# Shaping a minibinder for a bacterial DUF559 protein

The target was a bacterial protein containing a DUF559 domain. The site spanned helices rich in lysine and arginine, strands bearing hydrophobic side chains, and neighboring loops. All structures and binding outcomes here were computed, not measured.

Target sequence: MKENLKNLIKVTVRNLRKNQTKAEAKLWEALRGRQLQGKKFLRQFPIVFKWQNRERFIIADFYCHGAKLVVELDGGIHEQQKEYDELRDYVLKSLGLKVLRITNETIENDFEKALALIAFQLEK

Starting binder, 86 residues: EKEITIDDLNDIEDIFEDVSDKGFLEALPAAISGTSAKSLMKILKKIFKGYSKKQKKALFEAFELIIDDDDEELVEEFEKLKKELQ

Co-folded model of the target and the binder:
């Protein structure tokens, strides 16, 4: 992996962890420390892959290795964001990962539903 | 906290024996999920004692990408490991 890519990932991850959204911070406080079904979650986790002969990366909002699960938070669907999300999901699924998308509104307004959705994926 | 068995130790050693630079990013989440910070660092110390400078650097760089400063125990144990392997 090239040094410039390693440095970009490092800076990006650190910045994302420092500058969490409210929904991200709320979910992290419930996931950290193996609080949900004893599973270890990582936040702002870098997934490096090769696409068209170039090294690329995705920063997953939350990742549980034991369940092969990526949890992505979003604030809504826009046409441009939808296209990027579909490609992102395709790549993650091609790497053998399950992807669960939860809206920030669900985190903020029905948090028990958000945890139940995640817990269901941990059981599979 | 789950106690590590001899089989758990062998599984972790196997994960790291064949890894490249990129392989550490795939291997570390498995290892972190499977054991405590102290046990993990004890195992990694054993494994990496015989590794090259280049492989040790790749391990440290992968840890720095993955470790969350919020995970204080993991950070503390990783810093001890770095000092012991230098």
């Amino acid at each position: 992996m090239k040094e410039n890519l390693k440095n970009l990932i490092k800076v990006t991850v650190r910045n994302l962890r420092k500058n969490q959204t409210k929904a991200e911070a709320k979910l992290w406080e419930a996931l950290r420390g193996r609080q949900l079904q004893g599973k270890k979650f990582l936040r702002q986790f870098p997934i490096v892959f090769k696409w068209q002969n170039r090294e690329r990366f995705i920063i997953a909002d939350f990742y549980c290795h034991g369940a092969k699960l990526v949890v992505e938070l979003d604030g809504g669907i826009h046409e441009q964001q939808k296209e990027y999300d579909e490609l992102r999901d395709y790549v993650l699924k091609s790497l053998g990962l399950k992807v669960l998308r939860i809206t920030n509104e669900t985190i903020e307004n029905d948090f028990e539903k958000a945890l139940a959705l995640i817990a269901f994926q941990l059981e599979k | 906290e789950k106690e590590i068995t001899i089989d758990d130790l062998n599984d972790i050693e196997d994960i790291f024996e064949d890894v490249s630079d990129k392989g550490f990013l795939e291997a570390l989440p498995a290892a972190i999920s499977g054991t405590s910070a102290k046990s993990l660092m004890k195992i990694l110390k054993k494994i990496f004692k015989g590794y090259s400078k280049k492989q040790k650097k790749a391990l440290f760089e992968a840890f720095e990408l993955i470790i969350d400063d919020d995970d204080e125990e993991l950070v503390e144990e990783f810093e001890k490991l770095k000092k012991e392997l230098q």

Each mutant was built on, and compared with, the working design, meaning the best one so far.

## The binder's second and fourth helices

The first mutant had arginine in place of Glu61, tyrosine in place of Leu65 and phenylalanine in place of Ile67. Glu61 had formed a salt bridge with target Lys6, Leu65 had rested against target Ile9 and Lys10, and Ile67 had made a backbone hydrogen bond to target Arg17. Predicted binding was reduced, and no reliable complex emerged. Arginine may have been repelled by the lysines.

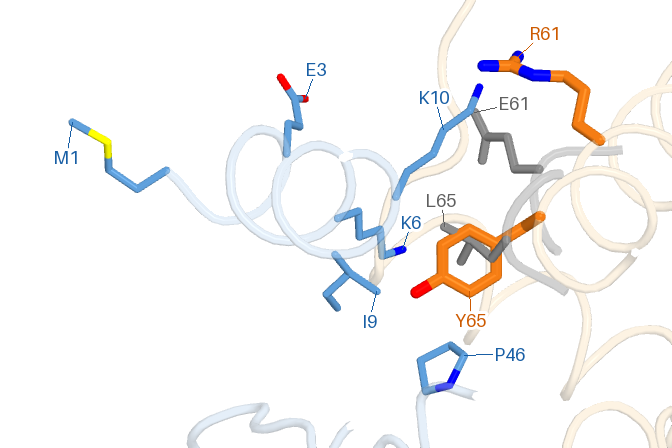
Binder Leu65 to tyrosine and Glu61 to arginine near target Lys6, Ile9 and Lys10, with old side chains gray, new ones orange and target residues blue. Each close-up shows one of several predicted models, with close polar atoms joined by dashes; some don't hold up in repeat predictions, and the text doesn't count them.

Next came glutamate in place of Leu25, threonine in place of Ile32, alanine in place of Ser33 and methionine in place of Ile67. Leu25 had grazed target Met1, Phe45 and Val48, while Ile32 and Ser33 had made backbone hydrogen bonds to target Arg34. The mutant ranked worse. Its placement was uncertain, leaving the cause unclear, though glutamate seemed ill suited to hydrophobic neighbors.

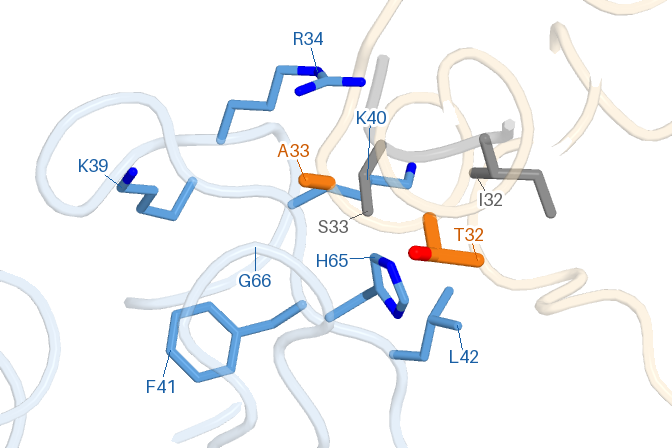
Binder Ser33 to alanine and Ile32 to threonine, overlaid on the earlier pose near target Arg34 and Lys40.

Another mutant put glutamine in place of Lys22, alanine in place of Pro29, glycine in place of Ala30 and aspartate in place of Glu61. Lys22 had lacked a steady partner, Pro29 had lain against target Phe45, Tyr63 and His65, and Ala30 against that histidine. The calculation strongly favored it, and it became the working design. Gln22 met target Ile47 and Leu95 and hydrogen-bonded to the backbone of target Val48. Ala29 kept the Phe45 contact and Asp61 the Lys6 bridge. Smaller residues at 29 and 30 may have let the helix settle, but no replacement was tested alone.

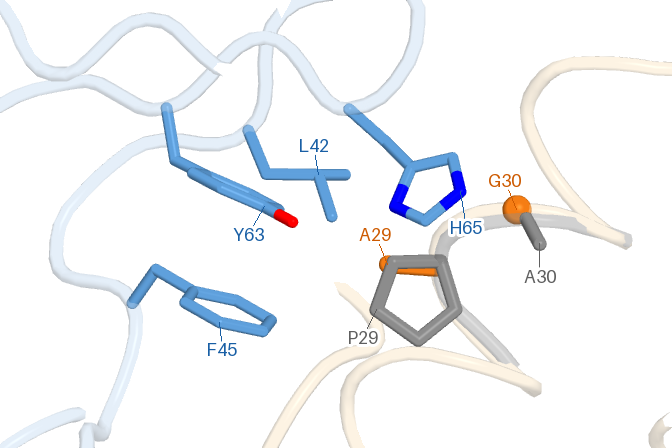
Binder Pro29 to alanine and Ala30 to glycine beside target Phe45, Tyr63 and His65.

Four aromatics then went in: phenylalanine in place of Asp21, tyrosine in place of both Gln22 and Glu26, and tryptophan in place of Leu65. The old residues had hydrogen-bonded to target Met1, Val48, His65 and Arg17, respectively. Predicted binding was much weaker, with no dependable pose. So many large rings may have crowded the interface.

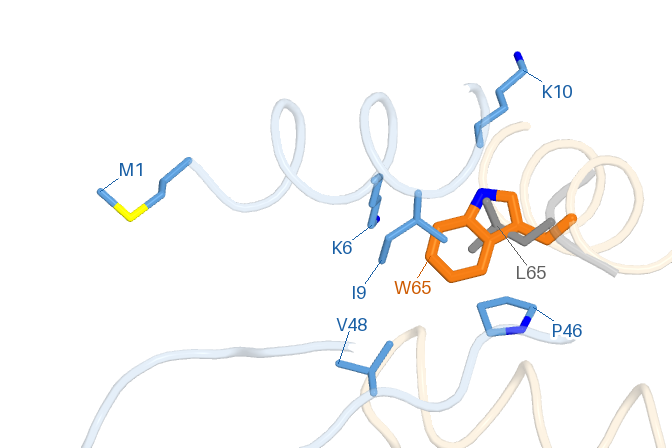
Binder Leu65 to tryptophan near target Met1, Lys6, Ile9 and Lys10.

## The acidic loop and the target's aromatic patch

One mutant carried methionine in place of Ile32, alanine in place of Glu64 and glutamate in place of Asp70. Ile32 had touched target Arg34 and Lys40, Glu64 had paired with target Lys10, and Asp70 with target Arg32. It ranked far worse. Met32 preserved its contacts, but Ala64 could form no salt bridge, and Glu70 switched to target Arg43. Losing the original charge pairs probably mattered.

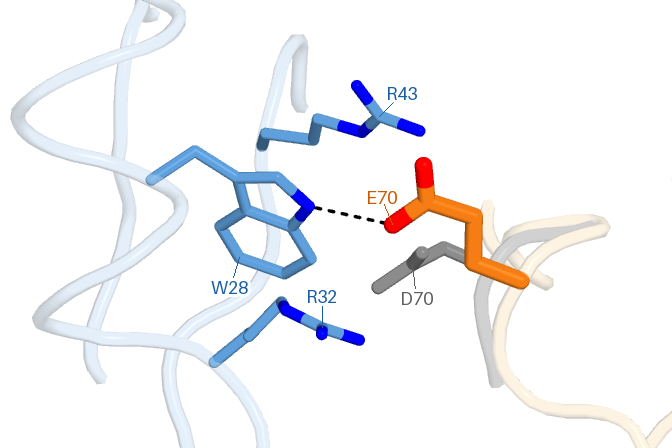
Binder Asp70 to glutamate among target Trp28, Arg32 and Arg43.

The following mutant had glycine in place of Val19, phenylalanine in place of Glu26 and methionine in place of Leu65. Val19 had made no lasting contact, Glu26 only a backbone hydrogen bond to target His65, and Leu65 had leaned on target Ile9 and Lys10. It was predicted to bind much more tightly, and all three replacements were kept. Phe26 nestled among target Phe45, Ile47, Tyr63, Leu95 and Leu97, while Met65 reached target Met1, Lys6 and Ile9. Covering this hydrophobic surface likely helped, and flexible methionine may have fitted where rigid rings could not.

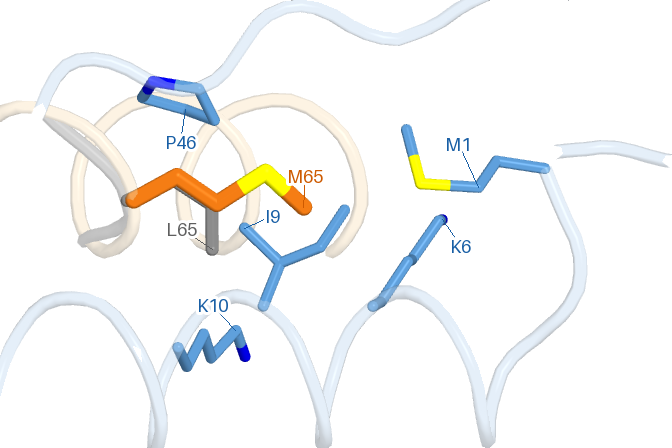
Binder Leu65 to methionine beside target Met1, Lys6, Ile9 and Lys10.

Tyrosine in place of Gln22 was then combined with tryptophan in place of both Asp61 and Ile66. Gln22 had bonded to the backbone of target Val48, Asp61 had bridged target Lys6 and Lys10, and Ile66 had touched target Phe45 and Pro46. The calculation strongly disfavored this mutant and could not place it reliably. Lost charge and added bulk were both plausible causes.

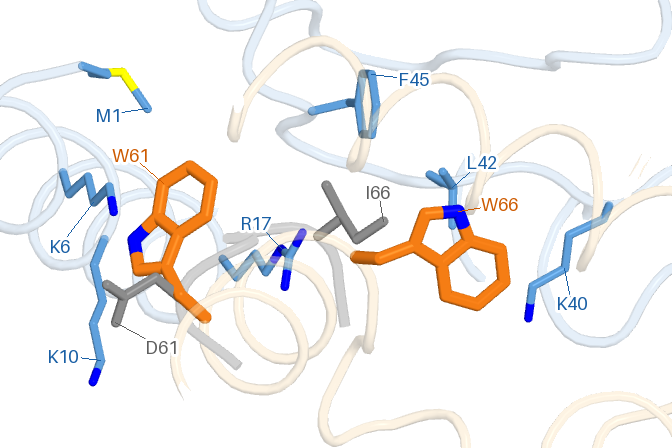
Binder Asp61 and Ile66, each changed to tryptophan, near target Lys6, Lys10, Leu42 and Phe45.

Another set was glutamate in place of Asp21, histidine in place of Ile66 and glycine in place of Asp70. Asp21 had hydrogen-bonded to the backbone of target Met1, Ile66 had sat on target Phe45, and Asp70 had engaged target Trp28 and Arg32. Predicted binding was greatly reduced, and the pose was unresolved. Glycine could not supply aspartate's salt bridge, and histidine may have been too polar.

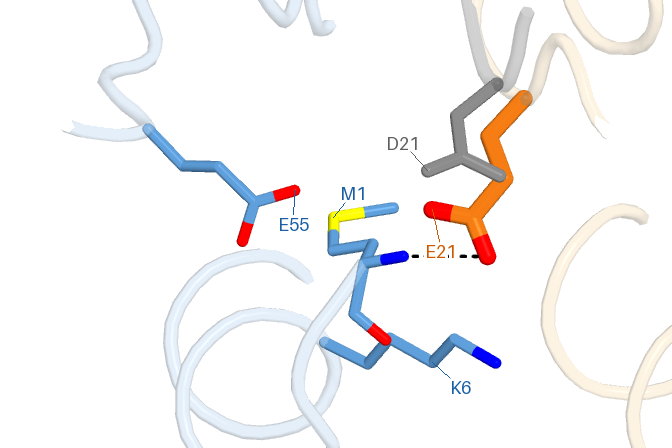
Binder Asp21 to glutamate near target Met1, Lys6 and Glu55.

Leucine in place of Phe26 came with serine in place of Thr35, aspartate in place of Glu64 and asparagine in place of Asp68. Phe26 had covered the aromatic patch, Thr35 had brushed target Arg34, and the acids had paired with target Lys10 and Arg43, respectively. This mutant ranked much worse. Asp64 held its bridge, but Leu26 reached only target Phe45 and Tyr63, and neutral Asn68 bonded to the Arg43 backbone instead. Thinner packing and the missing charge may both have contributed.

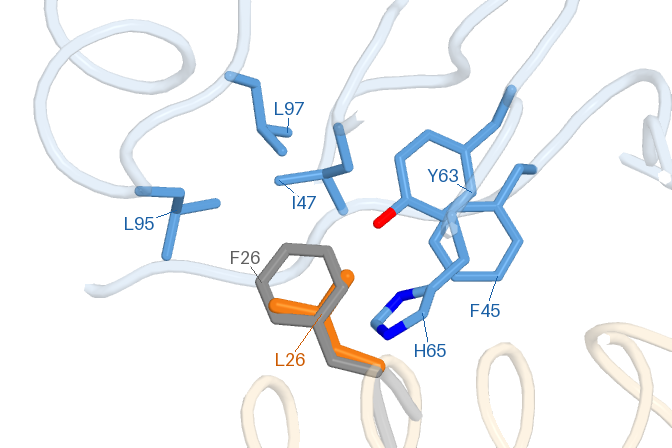
Binder Phe26 to leucine among target Phe45, Ile47, Tyr63, Leu95 and Leu97.

## Around the target's first helix

The next mutant had asparagine in place of Asp18, aspartate in place of Ala58 and phenylalanine in place of Leu81. Only Ala58 had been in contact, lightly, with target Lys6. Predicted binding was improved, making this the working design. Asp58 formed a salt bridge with that lysine, despite lying near target Glu3. The bridge was a likely contributor, although Asn18 and Phe81, still without steady contacts, could have acted through the binder's fold.

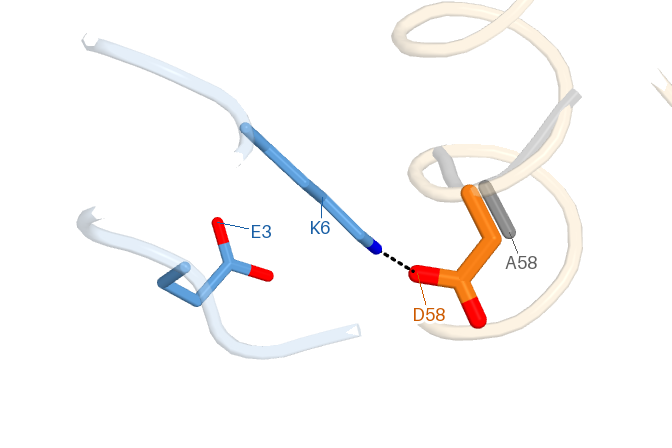
Binder Ala58 to aspartate beside target Glu3 and Lys6.

Alanine in place of both Asp21 and Lys46 was tried with aspartate in place of Glu64. Asp21 had bonded to target Met1 while lying close to target Glu55, Lys46 had no regular partner, and Glu64 had paired with target Lys10. The mutant was predicted to bind more weakly. Asp64 again kept the bridge, but Ala21 lost the hydrogen bond, and binder Leu25 left target Val48. Those losses perhaps outweighed any relief from charge repulsion.

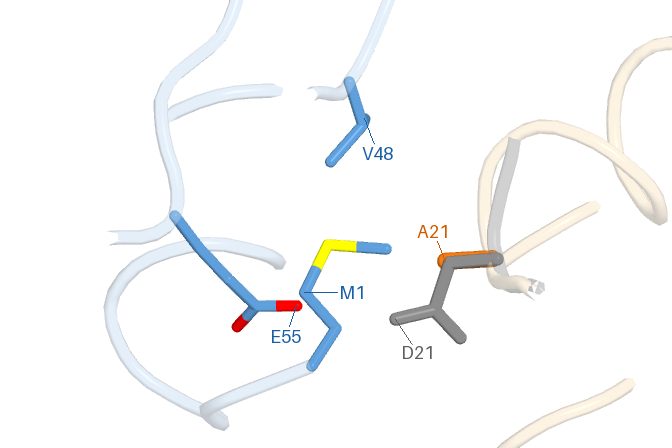
Binder Asp21 to alanine near target Met1, Val48 and Glu55.

## The target's strands and flanking loops

A further mutant put arginine in place of Glu1, threonine in place of Gly30 and methionine in place of Ser33. Glu1 had no steady contact, Gly30 had skimmed target His65, and Ser33 had touched target Arg34 and Lys40. Predicted binding was far weaker. Thr30 gained a hydrogen bond to His65 and Met33 met target Gly66, but binder Ile32 lost its bond to Arg34 and binder Asp61 its bridge to target Lys6. The larger side chains may have shifted the binder.

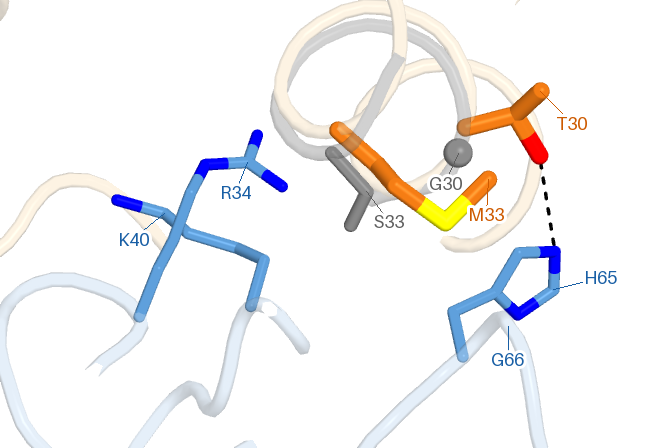
Binder Ser33 to methionine and Gly30 to threonine near target Arg34, Lys40, His65 and Gly66.

Then came proline in place of Phe26, tryptophan in place of Ser33, glutamate in place of Ile67 and valine in place of Asp71. Besides Phe26's hold on the patch, the old residues had contacted target Arg34, Arg17 and Lys40, respectively. The mutant ranked far worse and had no trustworthy pose. Proline removed the aromatic ring and may also have distorted the helix.

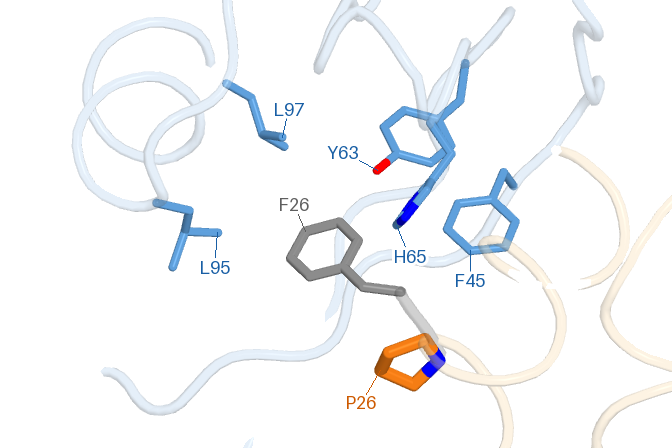
Binder Phe26 to proline near target Phe45, Tyr63, Leu95 and Leu97.

Methionine in place of Phe26 was paired with glutamate in place of both Asp61 and Asp68. Phe26 had touched target Phe45, Tyr63, Leu95 and Leu97; Asp61 had bridged target Lys6 and Lys10, and Asp68 target Arg43. This combination was heavily disfavored by the calculation. Glu68 kept its bridge, but Met26 retained only Phe45 from that patch, and Glu61 lost Lys10. Similar chemistry apparently could not make up for a different shape.

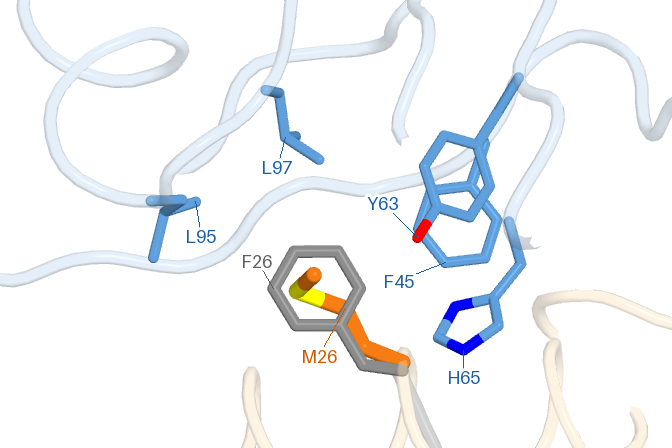
Binder Phe26 to methionine among target Phe45, Tyr63, His65, Leu95 and Leu97.

Another mutant had asparagine in place of Glu1, methionine in place of Leu25 and isoleucine in place of Asp70. Leu25 had rested on target Val48, and Asp70 had held target Trp28 and Arg32. Predicted binding was reduced. Asn1 grazed target Lys39, Met25 moved to target Pro46, and Ile70 merely leaned on Arg32. Losing aspartate's hydrogen bond and salt bridge was a likely cost.

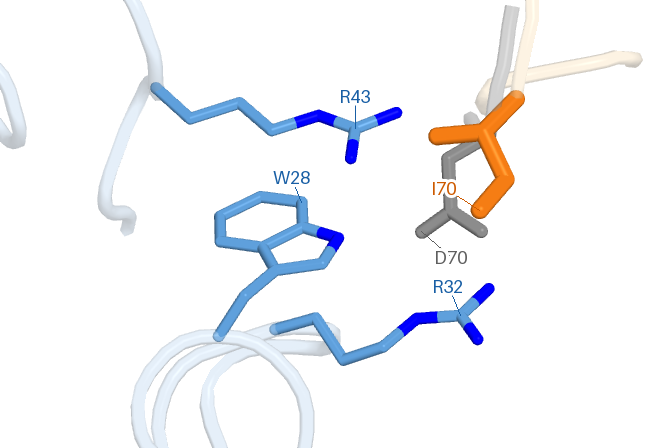
Binder Asp70 to isoleucine beside target Trp28, Arg32 and Arg43.

Valine in place of Ala29 was tested with arginine in place of Asp68 and glycine in place of Asp70. Ala29 had fitted against target Phe45 and His65, and the aspartates had paired with target Arg43 and Arg32. The calculation strongly disfavored the mutant, yielding no credible complex. Stripping the loop of two acids and adding a positive charge probably clashed with this basic surface.

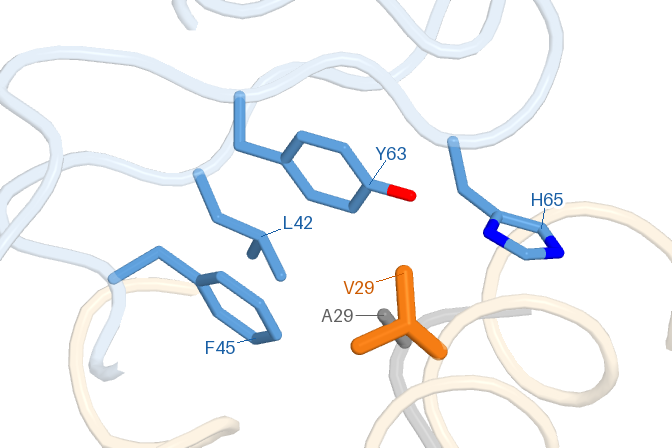
Binder Ala29 to valine near target Leu42, Phe45, Tyr63 and His65.

## What the target wants from a binder

The best design came from the tenth mutant. It ranked far better than the start and had a confidently predicted interface. Its new residues were Asn18, Gly19, Gln22, Phe26, Ala29, Gly30, Asp58, Asp61, Met65 and Phe81.

Its sequence: EKEITIDDLNDIEDIFENGSDQGFLFALAGAISGTSAKSLMKILKKIFKGYSKKQKKDLFDAFEMIIDDDDEELVEEFEKFKKELQ

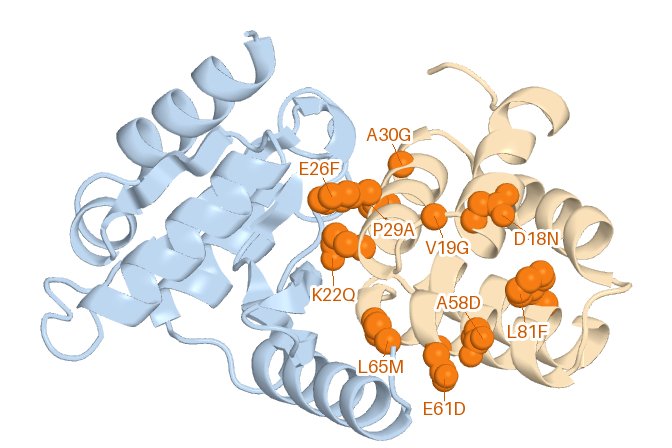
The whole final complex, with the target pale blue, the binder pale orange and side chains that differ from the start as orange spheres.

Because replacements always came in groups, preferences at single positions remained inferences. On the binder's second helix, the predictions favored phenylalanine at 26 over target Phe45, Tyr63, Leu95 and Leu97, with small residues at 29 and 30. Asp21 and Gln22 supplied hydrogen bonds to the target backbone. On the fourth helix, flexible methionine at 65 and isoleucine at 66 added hydrophobic packing.

Around that core, the predictions favored acids facing the target's positive charges: binder Asp58, Asp61 and Glu64 for target Lys6 and Lys10, and binder Asp68 through Asp71 for target Arg14, Arg32, Lys40 and Arg43. They argued against neutralizing or reversing those charges, lengthening the aspartates, giving up Phe26, or putting large rings at binder positions 22, 61, 65 and 66.